# Substitutions in a nanobody designed against a DUF1465 family protein

The target was a DUF1465 family protein from an Alphaproteobacteria bacterium.

Target sequence: MARLLLDRTFDEILDLLVEARDCATAMRRRPVARRIGVAEIRASSEALRVTSRLTHAMAWVMVQKAVHAGEITPEEASAEEHRLGGQSVCLTEAEAEMLADLPPRLDSLLTRSLAIYRRIERLDRLREAHLSS

Starting nanobody (VHH), numbered sequentially along the chain: QVQLQESGGGLVQAGGSLRLSCAAAGRTFDIFVMGWFRQAPGKEREFVGTMFLAIGRTYYADSVKGRFIISRDNAKNTVYLQMNSLKPEDTAVYYCAAKDISVRSKGLYDYWGQGTQVTVSS

Predicted starting complex, target first:
């Protein structure tokens, strides 16, 4: 993995984490009665999915950056616990009808967080194939 | 601005246990990762373990896997390092570190504590 690509991906994930934090803060400022409705429960659940996607992706990137910094070996980084995780939650996508009820900023975050997660998933598989060959 | 303070270090016999604490104070809202490192005299600082706070997932160095456990107190922005089956090789100054999502730096961690000494006698 090239260091420049890791640094760019690290920064991209940080930017999205900040956007997700800001989106969640805006959702909390709504009246409590509106926060416990079905649509608001869905929005809260999807915001957690965005955070999960970004957190798992960042964990993977940080392991790769630790290898480049000499903090851990490539062999240690290949352990199962350092593989990209969270697939059952992170690869789940909402039905189109449910997405229509979401705040537009959250909908955008869902699209972009999935794209990053799948990019890391591909990189993780490529790294694993390389180490196994 | 975040301040990290380690506590719980001390002298312990080989085979014993010790629990370290790392309390985060200040603007802790954006802290994303908290981790543990150690440095023995004359050696480079070594990764021990880390926790990604949003998902609770933990990672450990091979040298401590199965013996050390990271946990957290959700109410207090505090993480713990439970150290079991301690060996003389675990003797080091232990440091807590944290990553803030709002800080743009090239380092993996933005804040470091001052450290707490752990000494394991044979």
């Amino acid at each position: 993995m090239a260091r420049l690509l890791l640094d760019r991906t690290f920064d991209e994930i940080l930017d999205l984490l900040v956007e997700a934090r800001d989106c969640a803060t805006a959702m909390r400022r709504r009246p409590v009665a509106r926060r416990i409705g079905v649509a608001e429960i869905r929005a809260s659940s999807e915001a957690l999915r965005v955070t999960s996607r970004l957190t798992h992706a960042m964990a993977w990137v940080m392991v790769q950056k630790a290898v480049h910094a000499g903090e851990i070996t490539p062999e240690e980084a290949s352990a199962e616990e350092h593989r990209l995780g969270g697939q059952s939650v992170c690869l789940t996508e909402a039905e189109a009808e449910m997405l229509a009820d979401l705040p537009p900023r959250l909908d955008s975050l869902l699209t972009r967080s999935l794209a990053i997660y799948r990019r890391i998933e591909r990189l993780d598989r490529l790294r694993e194939a390389h180490l196994s060959s | 601005q975040v301040q990290l303070q380690e506590s719980g270090g001390g002298l312990v016999q080989a085979g014993g246990s010790l629990r370290l604490s790392c309390a985060a104070a200040g603007r802790t809202f954006d802290i994303f990762v908290m981790g543990w490192f150690r440095q023995a005299p004359g050696k480079e600082r070594e990764f021990v373990g880390t926790m990604f706070l949003a998902i609770g997932r933990t990672y450990y160095a091979d040298s401590v896997k199965g013996r050390f456990i990271i946990s957290r107190d959700n109410a207090k922005n505090t993480v713990y390092l439970q150290m079991n089956s301690l060996k003389p090789e675990d003797t080091a100054v232990y440091y807590c570190a944290a990553k803030d999502i709002s800080v743009r730096s090239k380092g993996l961690y933005d804040y470091w504590g001052q450290g707490t000494q752990v000494t394991v006698s044979s």

All structures and outcomes described here were predicted by computation, and none was measured.

## Design 1: F52R and R57M

The CDR2 substitutions F52R and R57M ranked far lower than the starting nanobody, which remained the baseline. Binder F52 had packed against target T55, A59 and M62, while R57 hydrogen-bonded to target H56 and the E81 backbone. The variant could not be placed reliably, so the cost of charging a largely nonpolar contact and removing hydrogen-bond donors could only be inferred.

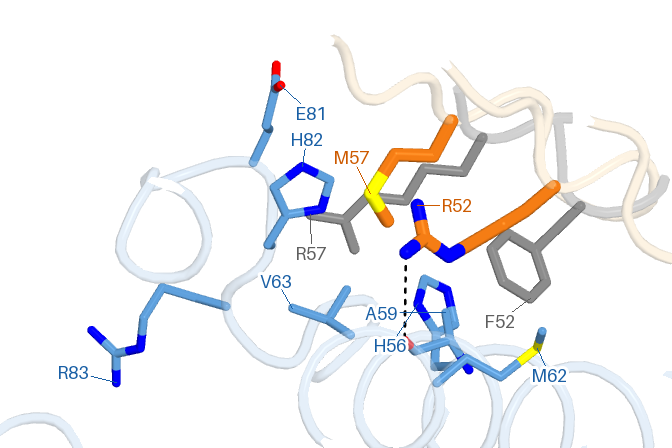
F52R and R57M near target H56, A59, M62 and E81, with old side chains gray, new ones orange and target residues blue. Throughout, dashed lines are the polar contacts of just the one model drawn; the text counts only contacts that most of the models share.

## Design 2: R104E and L108R

Combining R104E and L108R in CDR3 left predicted affinity about the same, and neither was kept. Binder position 104 lost its salt bridge to target D15. R108 retained leucine's contacts with target M62 and K65, left A66 and formed a salt bridge with E71. One ion pair may have compensated for the other.

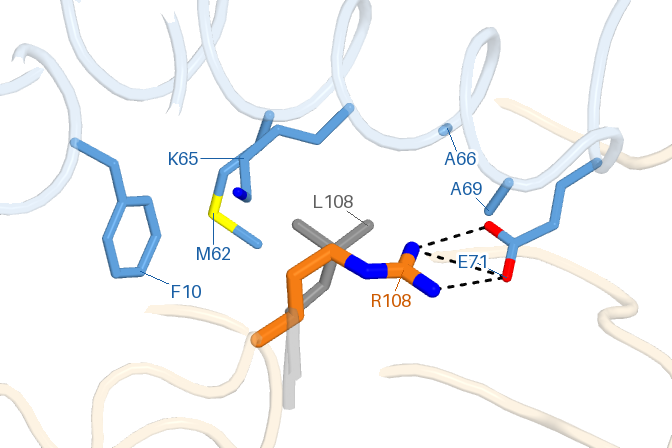
L108R beside target M62, K65, A66 and E71.

## Design 3: R104S and L108T

R104S with L108T came out behind in the prediction and was set aside. The salt bridge to target D15 disappeared again, this time without a replacement. The shorter threonine reached target M62 but not K65 or A66. Either loss could have contributed.

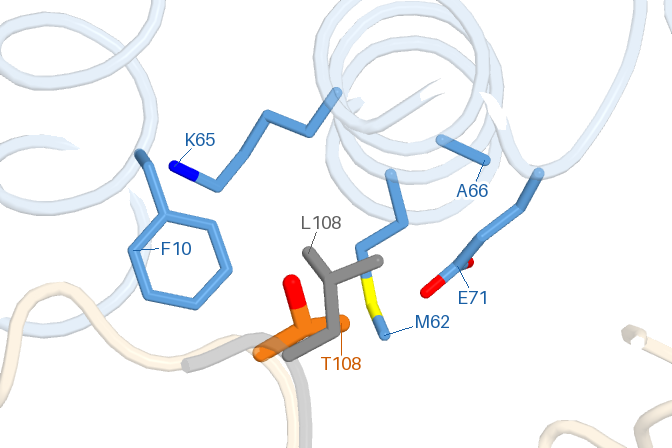
L108T with target M62, K65 and A66.

## Design 4: K106N

K106N, in CDR3, ranked about level with the baseline and was not retained. Lysine had only grazed target K65, and asparagine lay just within reach of target D7 and K65, suggesting a peripheral position.

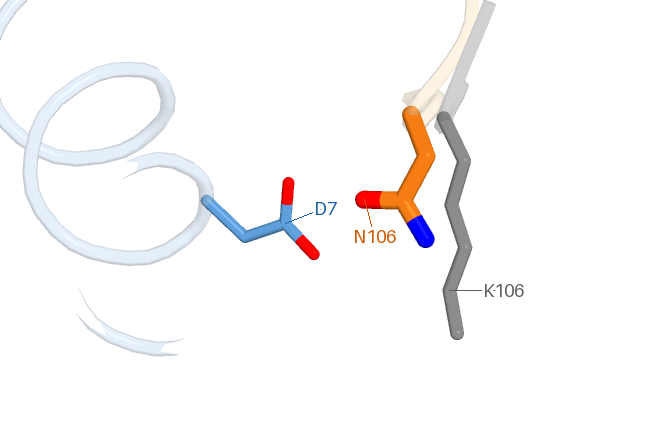
K106N near target D7.

## Design 5: F52L and S105T

F52L in CDR2 and S105T in CDR3 gave a predicted gain and formed the new baseline. Leucine preserved the packing against target T55, A59 and M62, while position 105 lost a marginal contact with target F10. Binder Y59 moved from target A59, E81 and H82 onto the hydrophobic M62 and V63, and framework F47 met target E71. The smaller leucine may have allowed this rearrangement, although its effect was not separated from that of S105T.

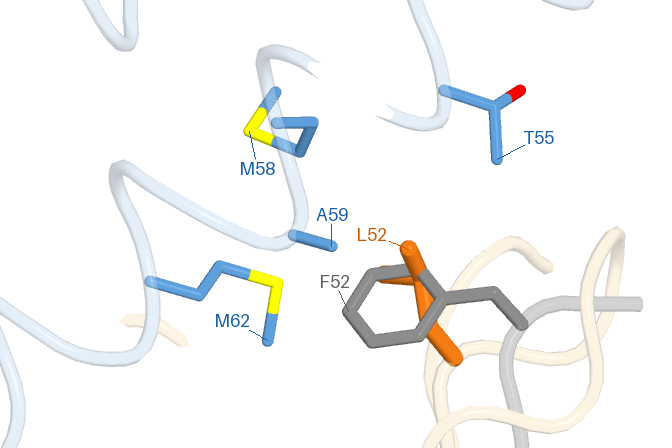
F52L among target T55, M58, A59 and M62.

## Design 6: R57K and K106N

Predicted affinity increased with R57K and K106N, and both were carried forward. Binder K57 kept arginine's hydrogen bond to the target E81 backbone, added another to H82 and packed against A59. Binder L108 also gained contact with target M62. Position 106 had no stable contact before or after, and K106N alone had been neutral on the earlier baseline, so a better fit of lysine at 57 was the likelier explanation.

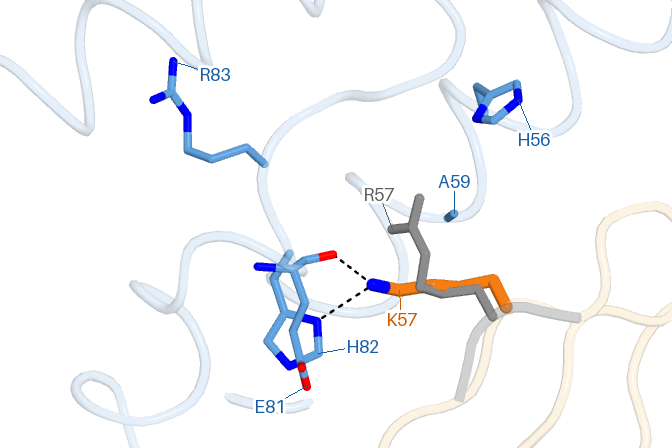
R57K beside target A59, E81 and H82.

## Design 7: V33F and I101V

V33F in CDR1 with I101V in CDR3 ranked lower, leaving the baseline in place. Binder F33 reached target F10 as well as M62, and V101 still lay against target L14, L17 and V18. However, binder F32 exchanged target L14 for T55, and binder L108 lost target M62. The new ring may have crowded its neighbours, or valine may have filled its hydrophobic patch less completely.

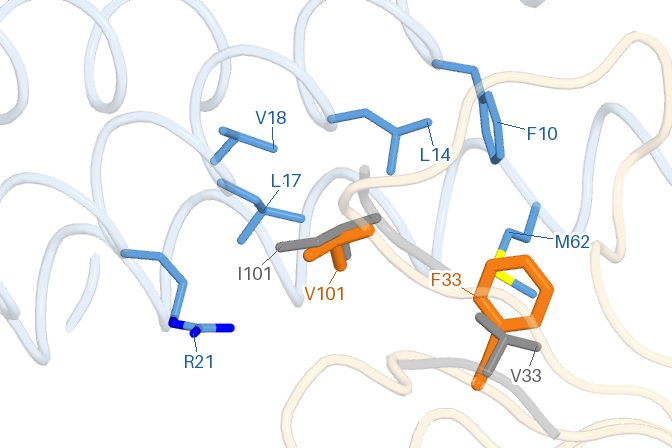
V33F and I101V with target F10, L14, L17, V18 and M62.

## Design 8: F32L

The single CDR1 substitution F32L came out ahead in the prediction and entered the baseline. Phenylalanine had contacted target L14 and M58, whereas leucine contacted L17 and M58. Binder A54 gained target T55, and binder L52 lost target M62. Because contacts were mostly exchanged, the benefit plausibly came from a smaller, more flexible hydrophobic side chain fitting better against the target's helices.

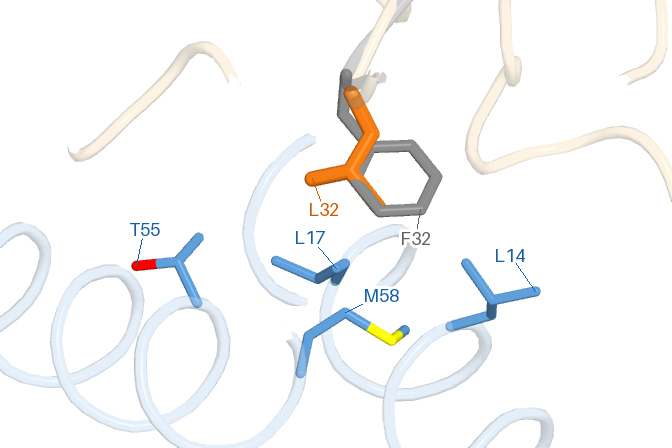
F32L among target L14, L17, T55 and M58.

## Design 9: I55Y and L108I

I55Y in CDR2 and L108I in CDR3 made little difference to the ranking and were dropped. Tyrosine maintained packing with target T55 and H56, extended it to A59 and hydrogen-bonded to H56. Binder position 108 kept target F10 but traded M62 for target K65. The effects may have cancelled, or both may have been small.

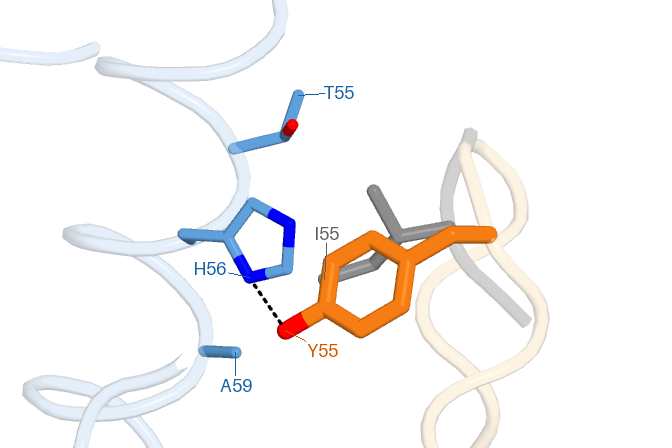
I55Y beside target T55, H56 and A59.

## Design 10: I101L

Predicted affinity was essentially unchanged by I101L, so isoleucine stayed. Both isomers covered target L14, L17 and V18, suggesting that this patch accepted either branching pattern. Changes elsewhere, including a hydrogen bond from binder S102 to target R21 and lost packing between binder L32 and target M58, brought no net advantage.

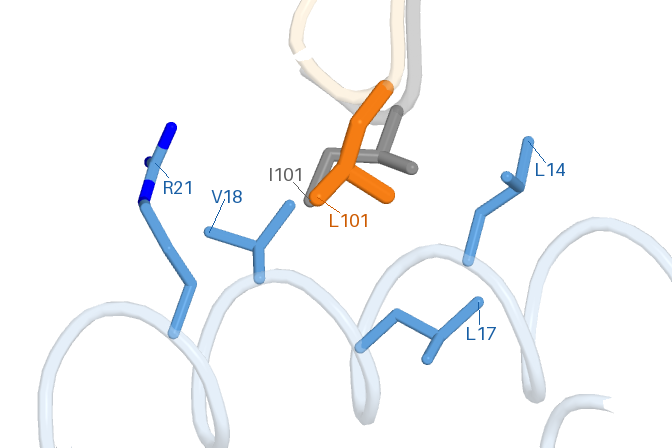
I101L with target L14, L17, V18 and R21.

## Design 11: L52F and T105S

L52F and T105S, which restored the starting residues, produced a predicted loss and were not adopted. Binder F52 added target M62 and S105 brushed target F10, but the nanobody shifted. Binder K57 lost target A59 and its hydrogen bond to the E81 backbone, and binder F47 left target E71. Consistent with design 5, the larger ring may have gained local packing at the expense of neighbouring contacts.

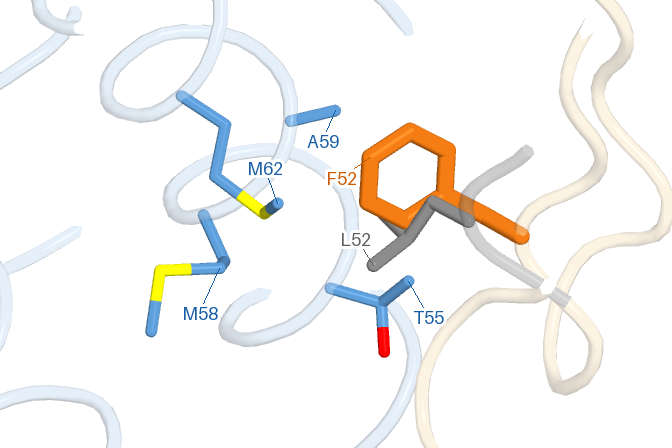
L52F among target T55, M58, A59 and M62.

## Design 12: Y59W

The CDR2 substitution Y59W was roughly neutral in the prediction, and tyrosine was retained. Tryptophan preserved contact with target M62 and V63 but not A66. Either aromatic ring appeared able to cover this nonpolar surface, with no benefit from extra size.

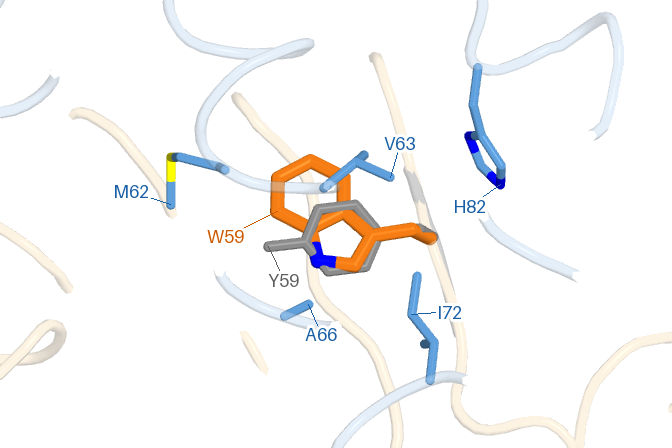
Y59W near target M62, V63 and A66.

## Design 13: Y59R

With Y59R, predicted affinity decreased and the baseline stood. Arginine contacted target V63 and H82, giving up M62 and A66. The hydrogen bonds from binder K57 to target H82 and from binder D62 to target T73 also disappeared. A flexible, charged side chain probably suited this hydrophobic site less well than either aromatic residue.

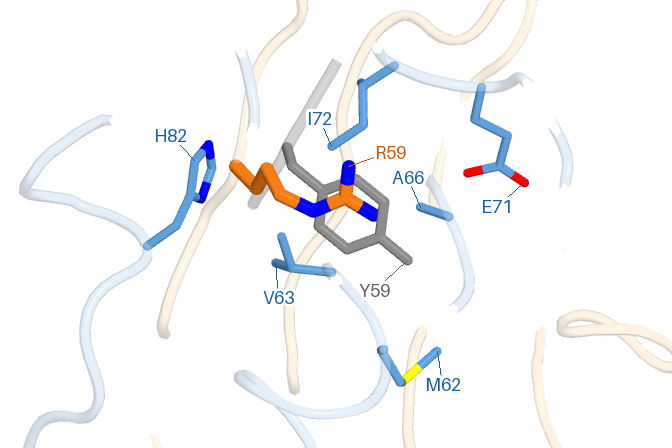
Y59R near target M62, V63, A66 and H82.

## Design 14: L52Y and K57N

Together, L52Y and K57N caused a large predicted loss and were discarded. Tyrosine added target M58 and M62 to the T55 and A59 contacts of leucine. Asparagine only skimmed target H56, forfeiting lysine's packing with A59 and hydrogen bonds to E81 and H82. It was probably too short to reach the target's 81–82 region, although aromatic bulk at binder position 52 may also have contributed.

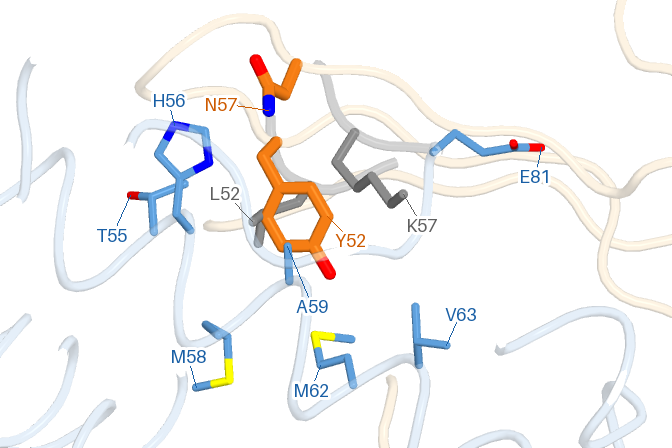
L52Y and K57N with target T55, H56, M58, A59, M62 and E81.

## Design 15: L52F and K57R

The reversions L52F and K57R ranked lower and were not kept. Binder F52 again reached target M62, while R57 held the target E81 backbone but lost A59 and H82. Binder Y59 moved from target M62 toward A59 and H82, and binder F47 left target E71. This partial return to the starting arrangement suggested that side-chain shape mattered even when hydrophobicity and charge were conserved.

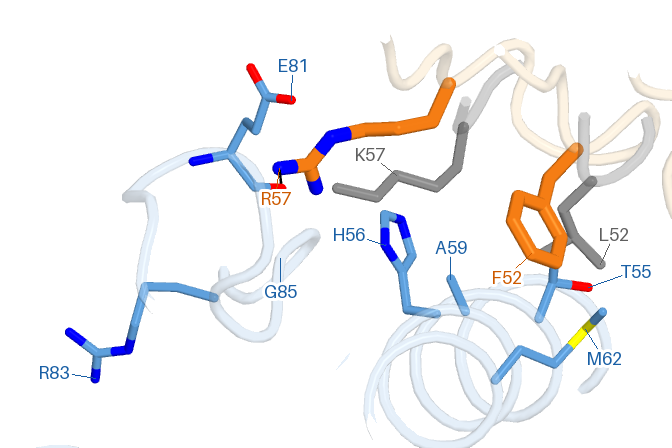
L52F and K57R beside target T55, A59, M62 and E81.

## Design 16: L52S and I101M

L52S combined with I101M came out behind the baseline in the prediction and did not replace it. Serine lost target T55 and scarcely reached A59, while methionine kept target L17 and V18 but lost L14. Binder L32, I55 and K57 also lost some packing. Poorer nonpolar coverage at either substituted site could have explained the result.

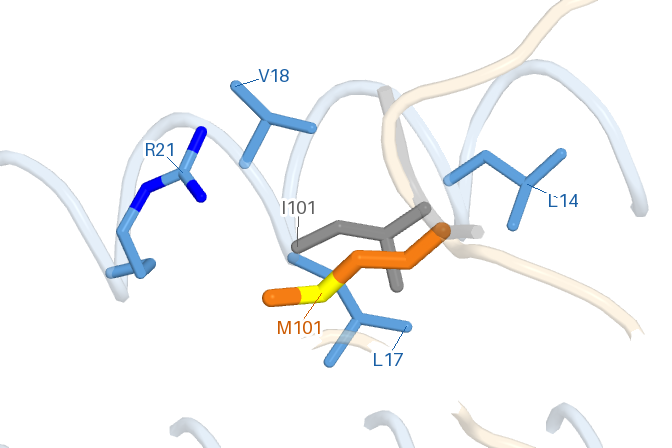
I101M with target L14, L17, V18 and R21.

## Design 17: K57E and S102P

K57E in CDR2 with S102P in CDR3 ranked far lower and was rejected. Binder K57 had engaged target A59, E81 and H82, whereas S102 made only glancing contact with target V18. No reliable model of the new complex emerged, so its contacts could not explain the loss. Glutamate may have been repelled near target E81, and proline may have distorted CDR3.

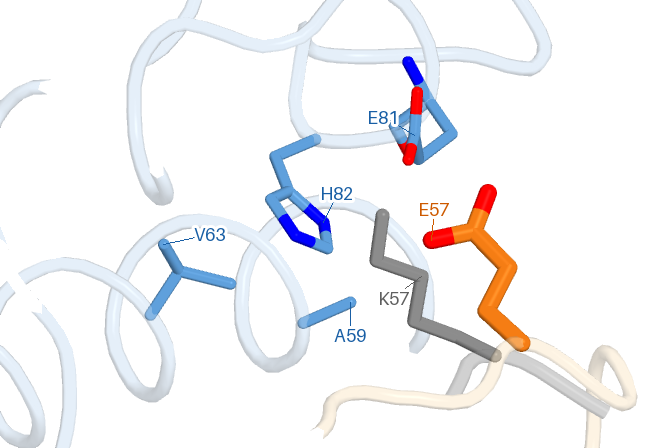
K57E near target A59, V63, E81 and H82.

## The final design

The best design overall carried F32L, F52L, R57K, S105T and K106N. It ranked far higher than the starting nanobody, and its interface was predicted with confidence.

Final sequence: QVQLQESGGGLVQAGGSLRLSCAAAGRTFDILVMGWFRQAPGKEREFVGTMLLAIGKTYYADSVKGRFIISRDNAKNTVYLQMNSLKPEDTAVYYCAAKDISVRTNGLYDYWGQGTQVTVSS

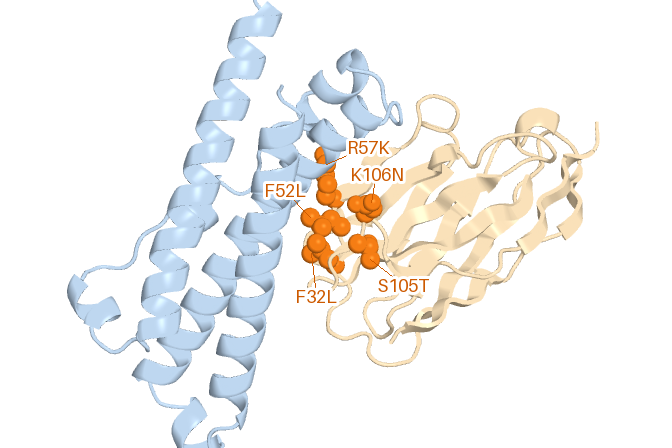
The whole final complex, with the target pale blue, the binder pale orange and side chains that differ from the start as orange spheres.

## What the predictions favored

The predictions favored medium-sized aliphatic side chains against the target's helices: binder L32 on target L17 and M58, binder L52 on target T55 and A59, and isoleucine or leucine at binder position 101 on target L14, L17 and V18. Binder position 59 suited an aromatic ring over target M62 and V63. Binder V33, I55, K99 and L108 supplied further packing.

Among polar contacts, the favored designs had lysine at binder position 57, hydrogen-bonded to target H82 and the E81 backbone. Salt bridges joined binder D30 to target R21, binder R104 to target D15, and binder K65 to target E76 and E81, although none was tested in isolation.

The predictions disfavored phenylalanine at binder position 32 and arginine at 59. Designs with aromatic, charged or small polar residues at 52, or with V33F plus I101V, also ranked lower, and every design lacking a positive side chain at 57 ranked far lower. Positions 33, 52 and 57 were only changed alongside another position, so their individual preferences remained inferences.